# Side-chain swaps in a minibinder for a bacterial VOC family protein

The target is a bacterial VOC family protein: MKNYDNYFLPVDNMEEAKRYYEEILGLKKKFDFSDKGMVAYNIGNEEPAIILKDKNKFENLKPTIWFEVEDVAIFYKEMLNNDIKFLSEPFKIGTGNAVEFEDPFGNRLGVTDYIK

The starting design is a 93-residue minibinder: GPENFSDEELEEFVLDIIADVFAGGTPGPRAYNRENIEKKSFKEKLELLEDMLESVEDYYKKMKGMSEKDKKKAIEIIKKLKIGIKLLKKRVQ

Predicted starting complex, target first:
Amino acid sequence: MKNYDNYFLPVDNMEEAKRYYEEILGLKKKFDFSDKGMVAYNIGNEEPAIILKDKNKFENLKPTIWFEVEDVAIFYKEMLNNDIKFLSEPFKIGTGNAVEFEDPFGNRLGVTDYIK
Amino acid sequence: GPENFSDEELEEFVLDIIADVFAGGTPGPRAYNRENIEKKSFKEKLELLEDMLESVEDYYKKMKGMSEKDKKKAIEIIKKLKIGIKLLKKRVQ
């Protein structure tokens, strides 16, 4: 794994969560699609963001940490040998490939690369 | 209707589609930057939406255990993408 990507946090009430993250924690919005169930907050000047997702608009959400890897296809193949619970086969996104999985403790993780 | 959009209306429609994709089309958008999107030509916006459609369709096919609610959202996003692509193709000709 090379570096962190985005942090995904589900929330029960988007308006309450936005007030907490903006007014109590003092974070600045990176983008606001809260009417579509998602809002992102900057963490300093770094690319990774905290992304809130509305549990009333999406199902089966978990807190999720995303990481950059060199090659998602290689990661997937190697991790299949270790009985990792993948949520899908690797899929394409605009910047490369991605996949989500759960560790043996039930935590959700994601990995992405930049291979077009 | 959408066939009669001004350039400004089309750009806002495209931004709304992109927001839908980032919010519910695929996991974790890495970097949304409205300024970078607005600077794109209609041809570049078309290429972006075509890439997004491929990604959303690929994810929908490969996701395990998708809820009916999330499936309906994916279908609506795909429908909007196809409309946006059609409108942009007319402007790029």
């Amino acid at each position: 794994m090379k570096n962190y990507d985005n942090y995904f946090l589900p929330v029960d009430n988007m308006e309450e969560a936005k007030r907490y993250y903006e007014e109590i924690l003092g974070l600045k919005k990176k983008f606001d699609f809260s009417d579509k169930g998602m809002v992102a907050y900057n963490i300093g000047n770094e690319e990774p963001a905290i992304i809130l997702k509305d549990k009333n608009k999406f199902e089966n959400l978990k807190p999720t940490i995303w990481f950059e890897v060199e090659d998602v296809a290689i990661f997937y193949k190697e991790m299949l040998n270790n009985d990792i619970k993948f949520l899908s086969e690797p899929f394409k996104i605009g910047t490369g490939n991605a996949v989500e999985f759960e560790d043996p403790f039930g935590n959700r993780l994601g990995v992405t690369d930049y291979i077009k | 209707g959408p066939e009669n959009f001004s350039d400004e209306e089309l750009e806002e429609f495209v931004l709304d589609i992109i927001a839908d994709v980032f919010a519910g089309g695929t996991p974790g958008p890495r970097a949304y930057n409205r300024e970078n999107i607005e600077k794109k030509s209609f041809k570049e916006k078309l290429e972006l939406l075509e890439d997004m459609l491929e990604s959303v369709e690929d994810y929908y096919k490969k996701m395990k255990g998708m809820s009916e609610k999330d499936k309906k959202k994916a279908i609506e996003i795909i429908k909007k993408l196809k409309i946006g692509i059609k409108l942009l193709k007319k402007r790029v000709q």

The binder's first helix lies against target Phe33 and Lys36, and the following loop reaches target Asn6, Trp66 and Tyr114. Its third helix and the next loop run along target residues 87 to 92, while its fourth helix meets target residues 56 to 59. All structures and binding effects here come from computation, not experiment. Every swap is in the binder, and each mutant is made from, and compared with, the best design so far.

1. Asp58→Ser/Tyr59→Lys. Both original residues, in the third helix, rest on target Phe91, and Asp58 hydrogen-bonds to the target's Lys92 backbone. The pair is predicted to boost affinity and is kept. Ser58 retains that bond and settles against Lys92, while Lys59 still covers Phe91. Slimmer side chains may seat the helix better, though neither swap can be credited alone.

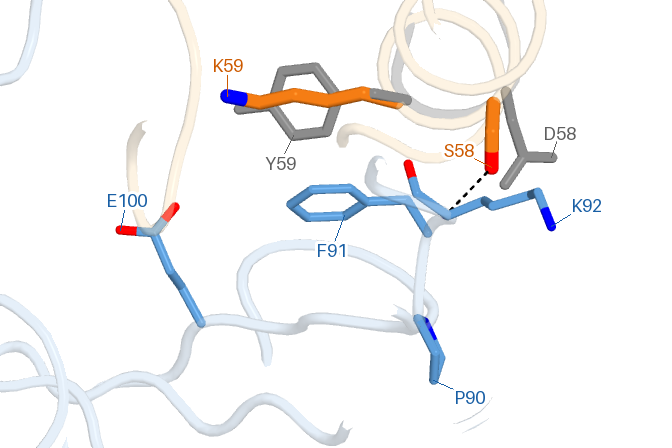
Asp58→Ser/Tyr59→Lys beside target Pro90, Phe91 and Lys92, with old side chains gray, new ones orange and target residues blue. Throughout, dashed lines are the polar contacts of just the one model drawn; the discussion ignores those that don't recur across predictions.

2. Tyr32→His/Ser67→Ala. These loop residues touch separate patches: Tyr32 lies on target Phe31 and Phe33, and Ser67 hydrogen-bonds to target Glu59. Predicted binding is worse, so the pair is dropped. His32 only grazes Phe31, and Ala67 cannot make the hydrogen bond. A smaller, more polar ring probably covers the phenylalanines poorly, but either loss could matter.

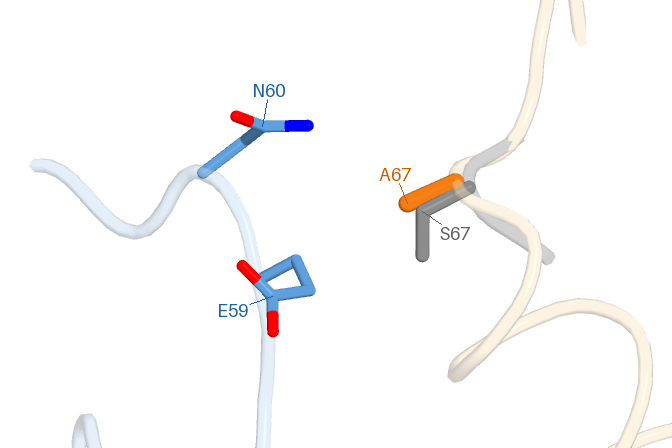
Ser67→Ala near target Glu59 and Asn60.

3. Pro27→Glu/Lys62→Tyr. Pro27 touches target Trp66, Ile93 and Thr112, and its backbone bonds to target Asn6. Lys62 lies along target Glu89, Pro90 and Phe91. The model suggests a looser binder, which is set aside. Glu27 hardly reaches the target, and Tyr62 loses the hydrogen bond to Pro90's backbone. A carboxylate plausibly suits proline's largely nonpolar site badly.

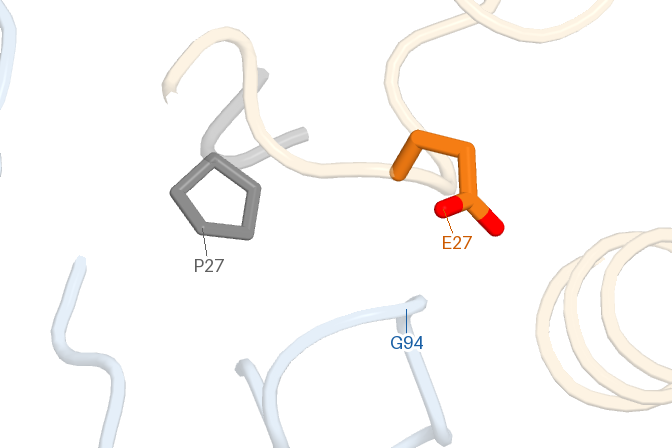
Pro27→Glu near target Gly94, with the earlier binder laid onto the new pose.

4. Gly28→Pro. This loop glycine only brushes target Asn6, Phe8 and Ile51. The mutant is expected to bind better and is carried forward. Pro28 rests on target Phe31 and Met38, and its backbone takes over Pro27's hydrogen bond to Asn6. Proline likely helps by adding nonpolar surface and stiffening the loop.

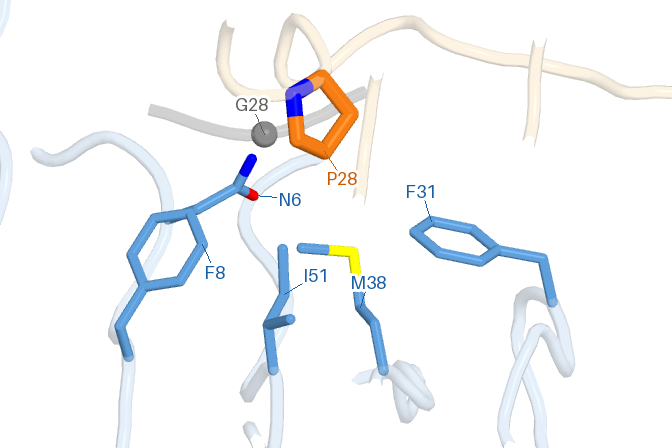
Gly28→Pro among target Asn6, Phe8, Phe31, Met38 and Ile51.

5. Ala23→Arg/Glu54→Arg. Ala23, in the first helix, sits against target Lys36 and bonds through its backbone to target Lys53. Glu54 forms a salt bridge with target Lys92. The swaps severely compromise predicted affinity and are discarded. No reliable pose emerges, so new contacts cannot be read. Both arginines would put positive charge near target lysines, making repulsion or crowding plausible.

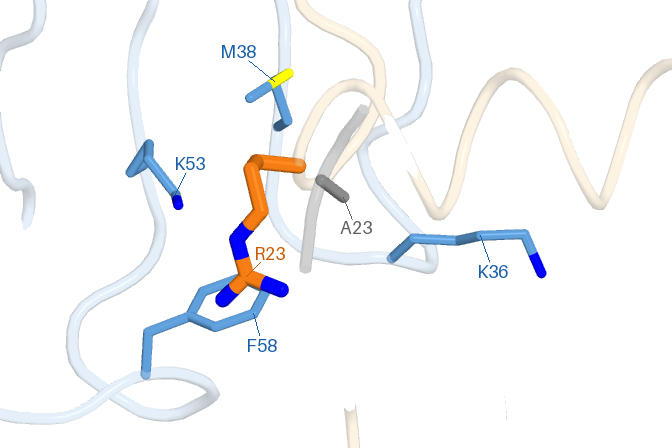
Ala23→Arg, laid onto the earlier design's pose, near target Lys36, Met38, Lys53 and Phe58.

6. Tyr32→Trp/Lys64→Tyr. Tyr32 covers target Phe31 and Phe33, while Lys64, in the loop after the third helix, touches target Leu87 and Ser88. Computed binding improves, and both swaps are kept. Trp32 covers the same phenylalanines. Tyr64 spreads across target Phe86 through Glu89, preserves a backbone bond with Leu87 and hydrogen-bonds to target Tyr76. Larger rings may bury more surface, though their shares are unresolved.

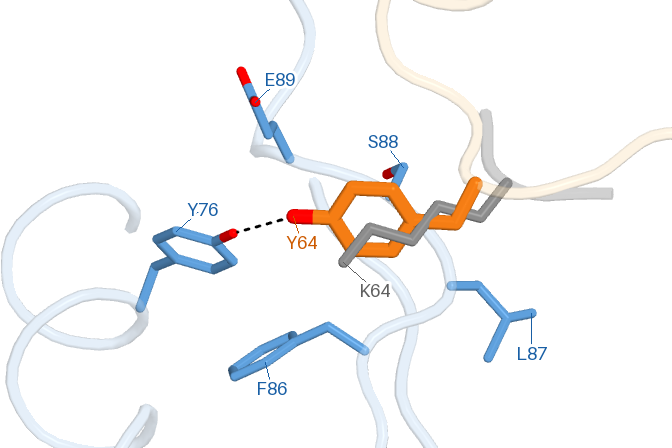
Lys64→Tyr beside target Tyr76 and Phe86 through Glu89.

7. Arg30→His/Asp70→Asn. Arg30, in the loop after the first helix, forms salt bridges with target Asp5, Glu47 and Glu68. Asp70, in the fourth helix, scarcely meets the target. The prediction is a looser binder, and neither swap stays. His30 makes hydrogen bonds but no salt bridges, and Asn70 bonds to the target's Glu59 backbone. Mostly neutral histidine probably serves this acidic cluster less well.

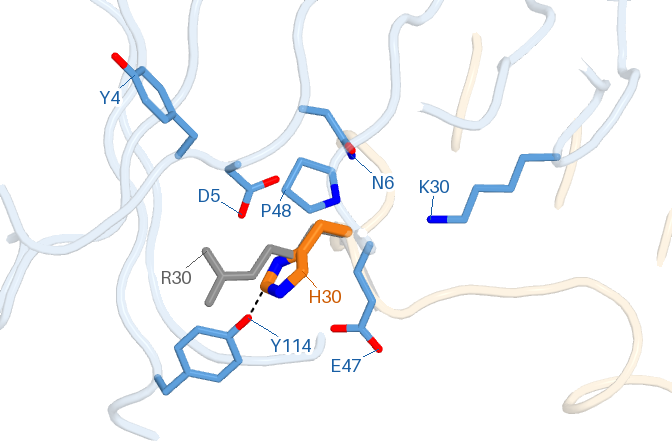
Arg30→His near target Asp5, Glu47, Pro48 and Tyr114.

8. Pro28→Ser/Lys59→Tyr. Pro28 rests on target Phe31 and Met38, and Lys59 on target Phe91. This mutant is predicted to bind far worse and is dropped. Tyr59 still meets Phe91, but Ser28 makes only glancing contact, and the first helix loses some packing. Removing proline seems the likelier cause, although restoring the tyrosine may contribute.

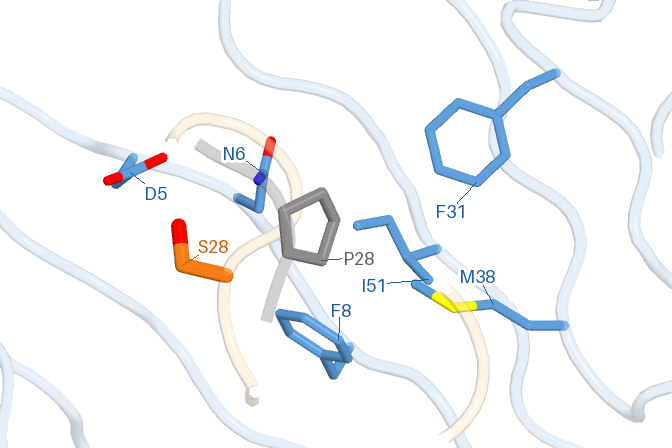
Pro28→Ser near target Asn6, Phe8, Phe31 and Met38.

9. Ala19→Phe/Pro28→Thr. Ala19, in the first helix, nestles against target Phe33 and Lys36, while Pro28 bonds to target Asn6 and touches Phe31 and Met38. The pair sharply compromises modelled affinity and is not kept. Phe19 retains alanine's partners, but Thr28 gives up proline's and meets target Thr95 instead. The loop appears to shift, and the bulky ring may also displace the helix.

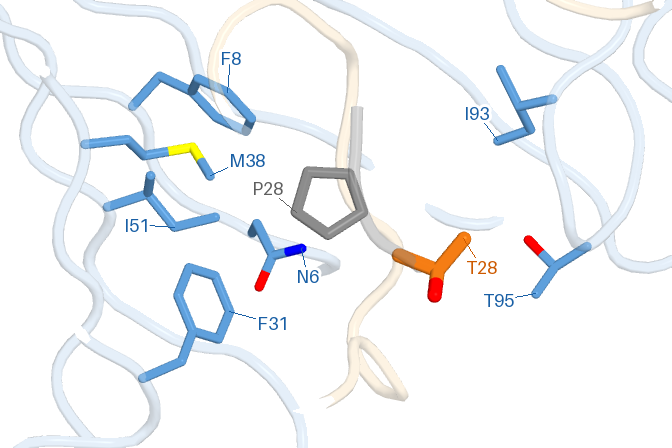
Pro28→Thr with target Asn6, Phe31, Met38 and Thr95.

10. Tyr64→Phe. Tyr64 lies across target Phe86 through Glu89 and hydrogen-bonds to target Tyr76. Predicted binding is on par with the best design so far, which stays unchanged. Phe64 keeps everything except the bond to Tyr76, suggesting that the hydroxyl contributes little.

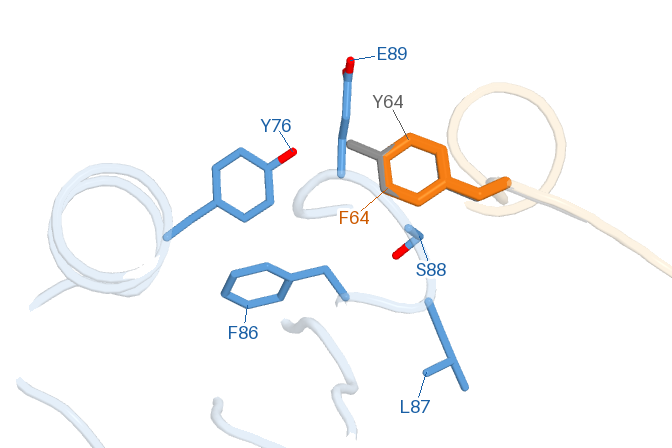
Tyr64→Phe beside target Tyr76 and Phe86 through Glu89.

11. Pro29→Met/Lys69→Arg. Pro29 touches target Thr95, and Lys69, in the fourth helix, contacts target Asn56, Lys57 and Glu59. The model puts this binder about level, so it is not adopted. Met29 reaches target Asp5, Trp66, Ile93 and Thr112, and Arg69 adds a bond to Lys57's backbone. Binder Pro28 loses target Phe31, perhaps offsetting those gains.

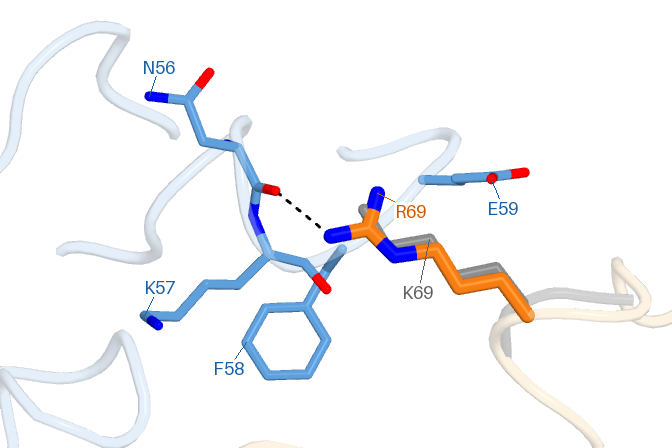
Lys69→Arg beside target Asn56 through Glu59.

12. Arg30→His/Lys62→Ser. Arg30 pairs with the target's acidic cluster, and Lys62 lies on target Glu89 and Phe91. The mutant is expected to bind worse and is dropped. His30 again lacks salt bridges, while short Ser62 loses Phe91 and the bond to target Pro90. Two setbacks with His30 point toward a preference for arginine, though neither isolates it.

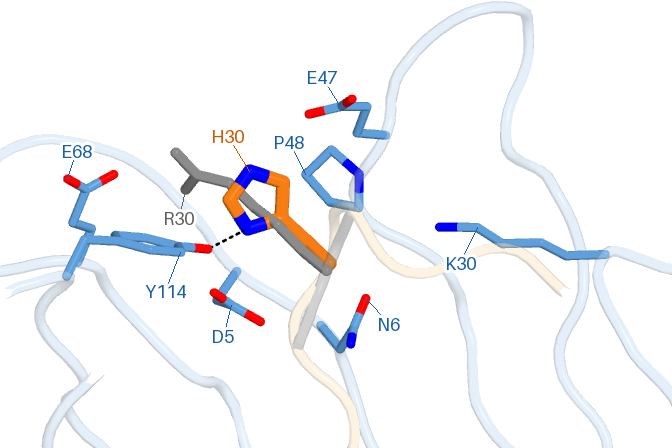
Arg30→His near target Asp5, Glu47, Glu68 and Tyr114.

13. Ala19→Ile. Ala19 sits against target Phe33 and Lys36. The swap compromises predicted affinity, so alanine stays. Ile19 touches the same residues, but binder Leu15 loses Phe33 and binder Ala23 loses target Phe58. Phe19 came with those losses too, suggesting that bulk here nudges the helix out of place.

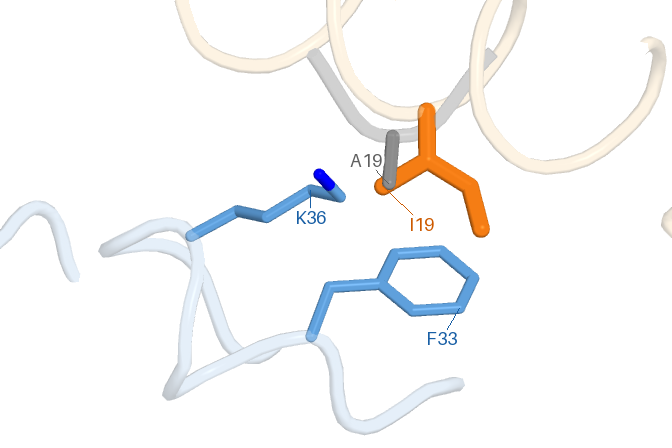
Ala19→Ile against target Phe33 and Lys36.

14. Tyr64→Glu. Tyr64 covers target Phe86 through Glu89. Computed binding is worse, and tyrosine stays. Glu64 finds no lasting contact, and binder Ser58 and Lys62 each lose an interaction. Since phenylalanine is tolerated, the ring appears to be what counts, and negative charge near target Glu89 may add a penalty.

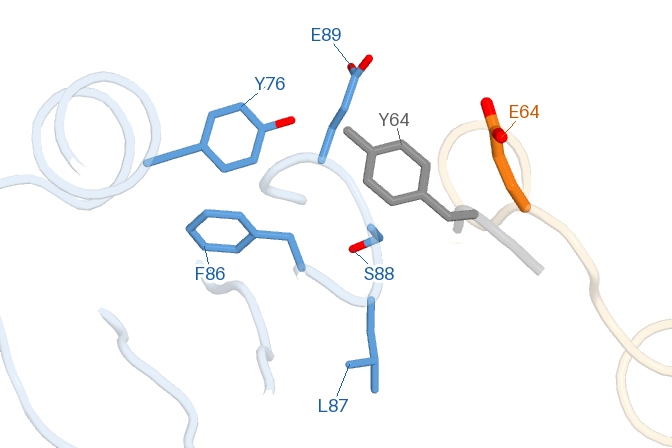
Tyr64→Glu beside target Tyr76 and Phe86 through Glu89.

15. Pro28→Gly/Tyr64→Lys. Pro28 touches target Phe31 and Met38, and Tyr64 spans target Phe86 through Glu89. Restoring both starting residues gives a much looser binder in the model, and it is discarded. Gly28 merely brushes the target, and Lys64 reaches only Leu87 and Ser88. Two anchors seem to weaken together.

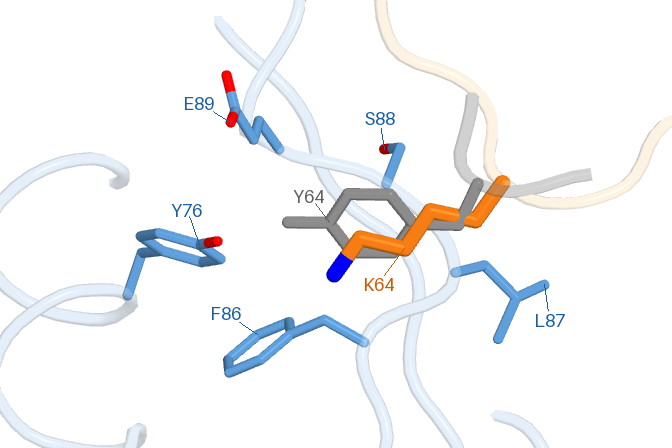
Tyr64→Lys beside target Tyr76 and Phe86 through Glu89.

16. Gly24→Arg/Ser58→Arg. Gly24, in the first helix, grazes target Phe58, while binder Ser58 bonds to the target's Lys92 backbone. This mutant is predicted to bind far worse and is dropped. Arg24 contacts target Lys57 and Phe58, and Arg58 bonds to target Pro90 instead. Binder Glu54, Ser55 and Lys62 all lose contacts, so the long cationic side chains may pry the third helix away.

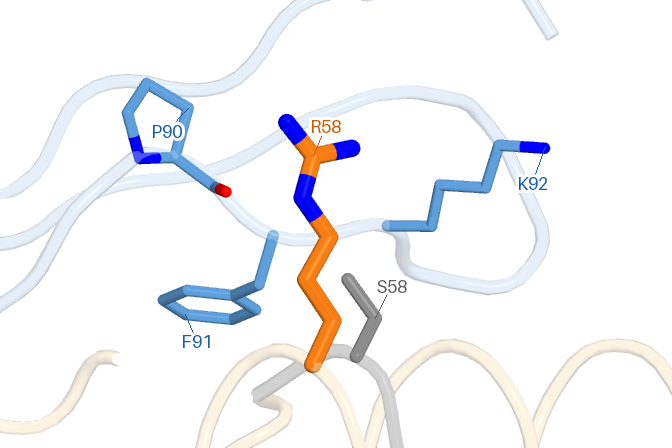
Ser58→Arg beside target Pro90, Phe91 and Lys92.

17. Lys69→Glu/Asp70→Glu. Lys69 contacts target Asn56, Lys57 and Glu59, while Asp70 hardly touches the target. The swaps leave predicted affinity about unchanged and are not adopted. Both glutamates sit near the like-charged Glu59, and the bond to Asn56 disappears, though binder Lys73 gains one to Lys57's backbone. The contacts do not clearly explain this tolerance.

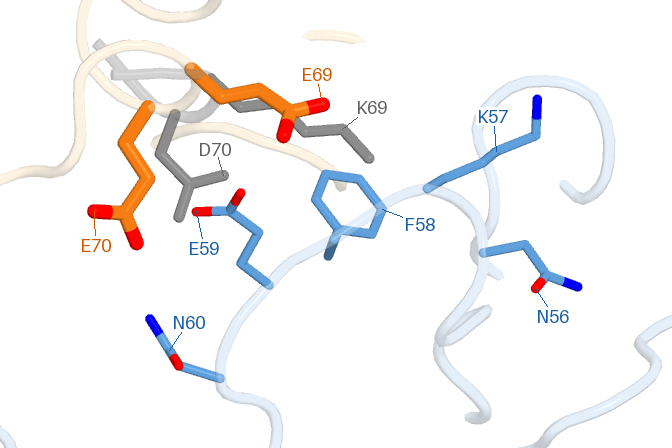
Lys69→Glu/Asp70→Glu beside target Asn56 through Asn60.

The best design overall is mutant 6, which carries Asp58→Ser/Tyr59→Lys, Gly28→Pro and Tyr32→Trp/Lys64→Tyr. It has a confidently modelled interface and is predicted to bind far better than the start.

Its sequence is: GPENFSDEELEEFVLDIIADVFAGGTPPPRAWNRENIEKKSFKEKLELLEDMLESVESKYKKMYGMSEKDKKKAIEIIKKLKIGIKLLKKRVQ

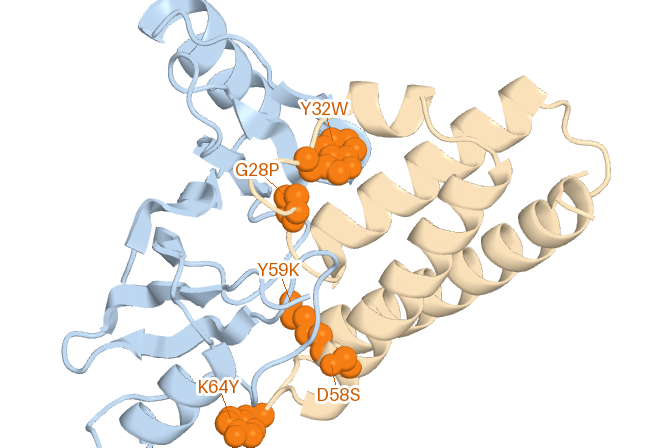
The whole final complex, with the target pale blue, the binder pale orange and side chains that differ from the start as orange spheres.

For this target, the predictions favor two anchors on the binder: proline at 28, against target Phe31 and Met38, and tyrosine or phenylalanine at 64, across target Phe86 through Glu89. They also favor keeping position 19 small. With less certainty, because the swaps came in pairs, they favor proline at 27, arginine at 30 for the target's acidic cluster, a large aromatic at 32, serine at 58 with lysine at 59, and lysine at 62. Binder positions 29, 69 and 70 appear more forgiving.

The predictions argue against replacing Pro28, adding bulk at 19 or putting glutamate at 64. They also disfavor the arginine pairs at 23 and 54 and at 24 and 58, all near target lysines. New contacts seem useful only when the neighboring helices and loops stay seated.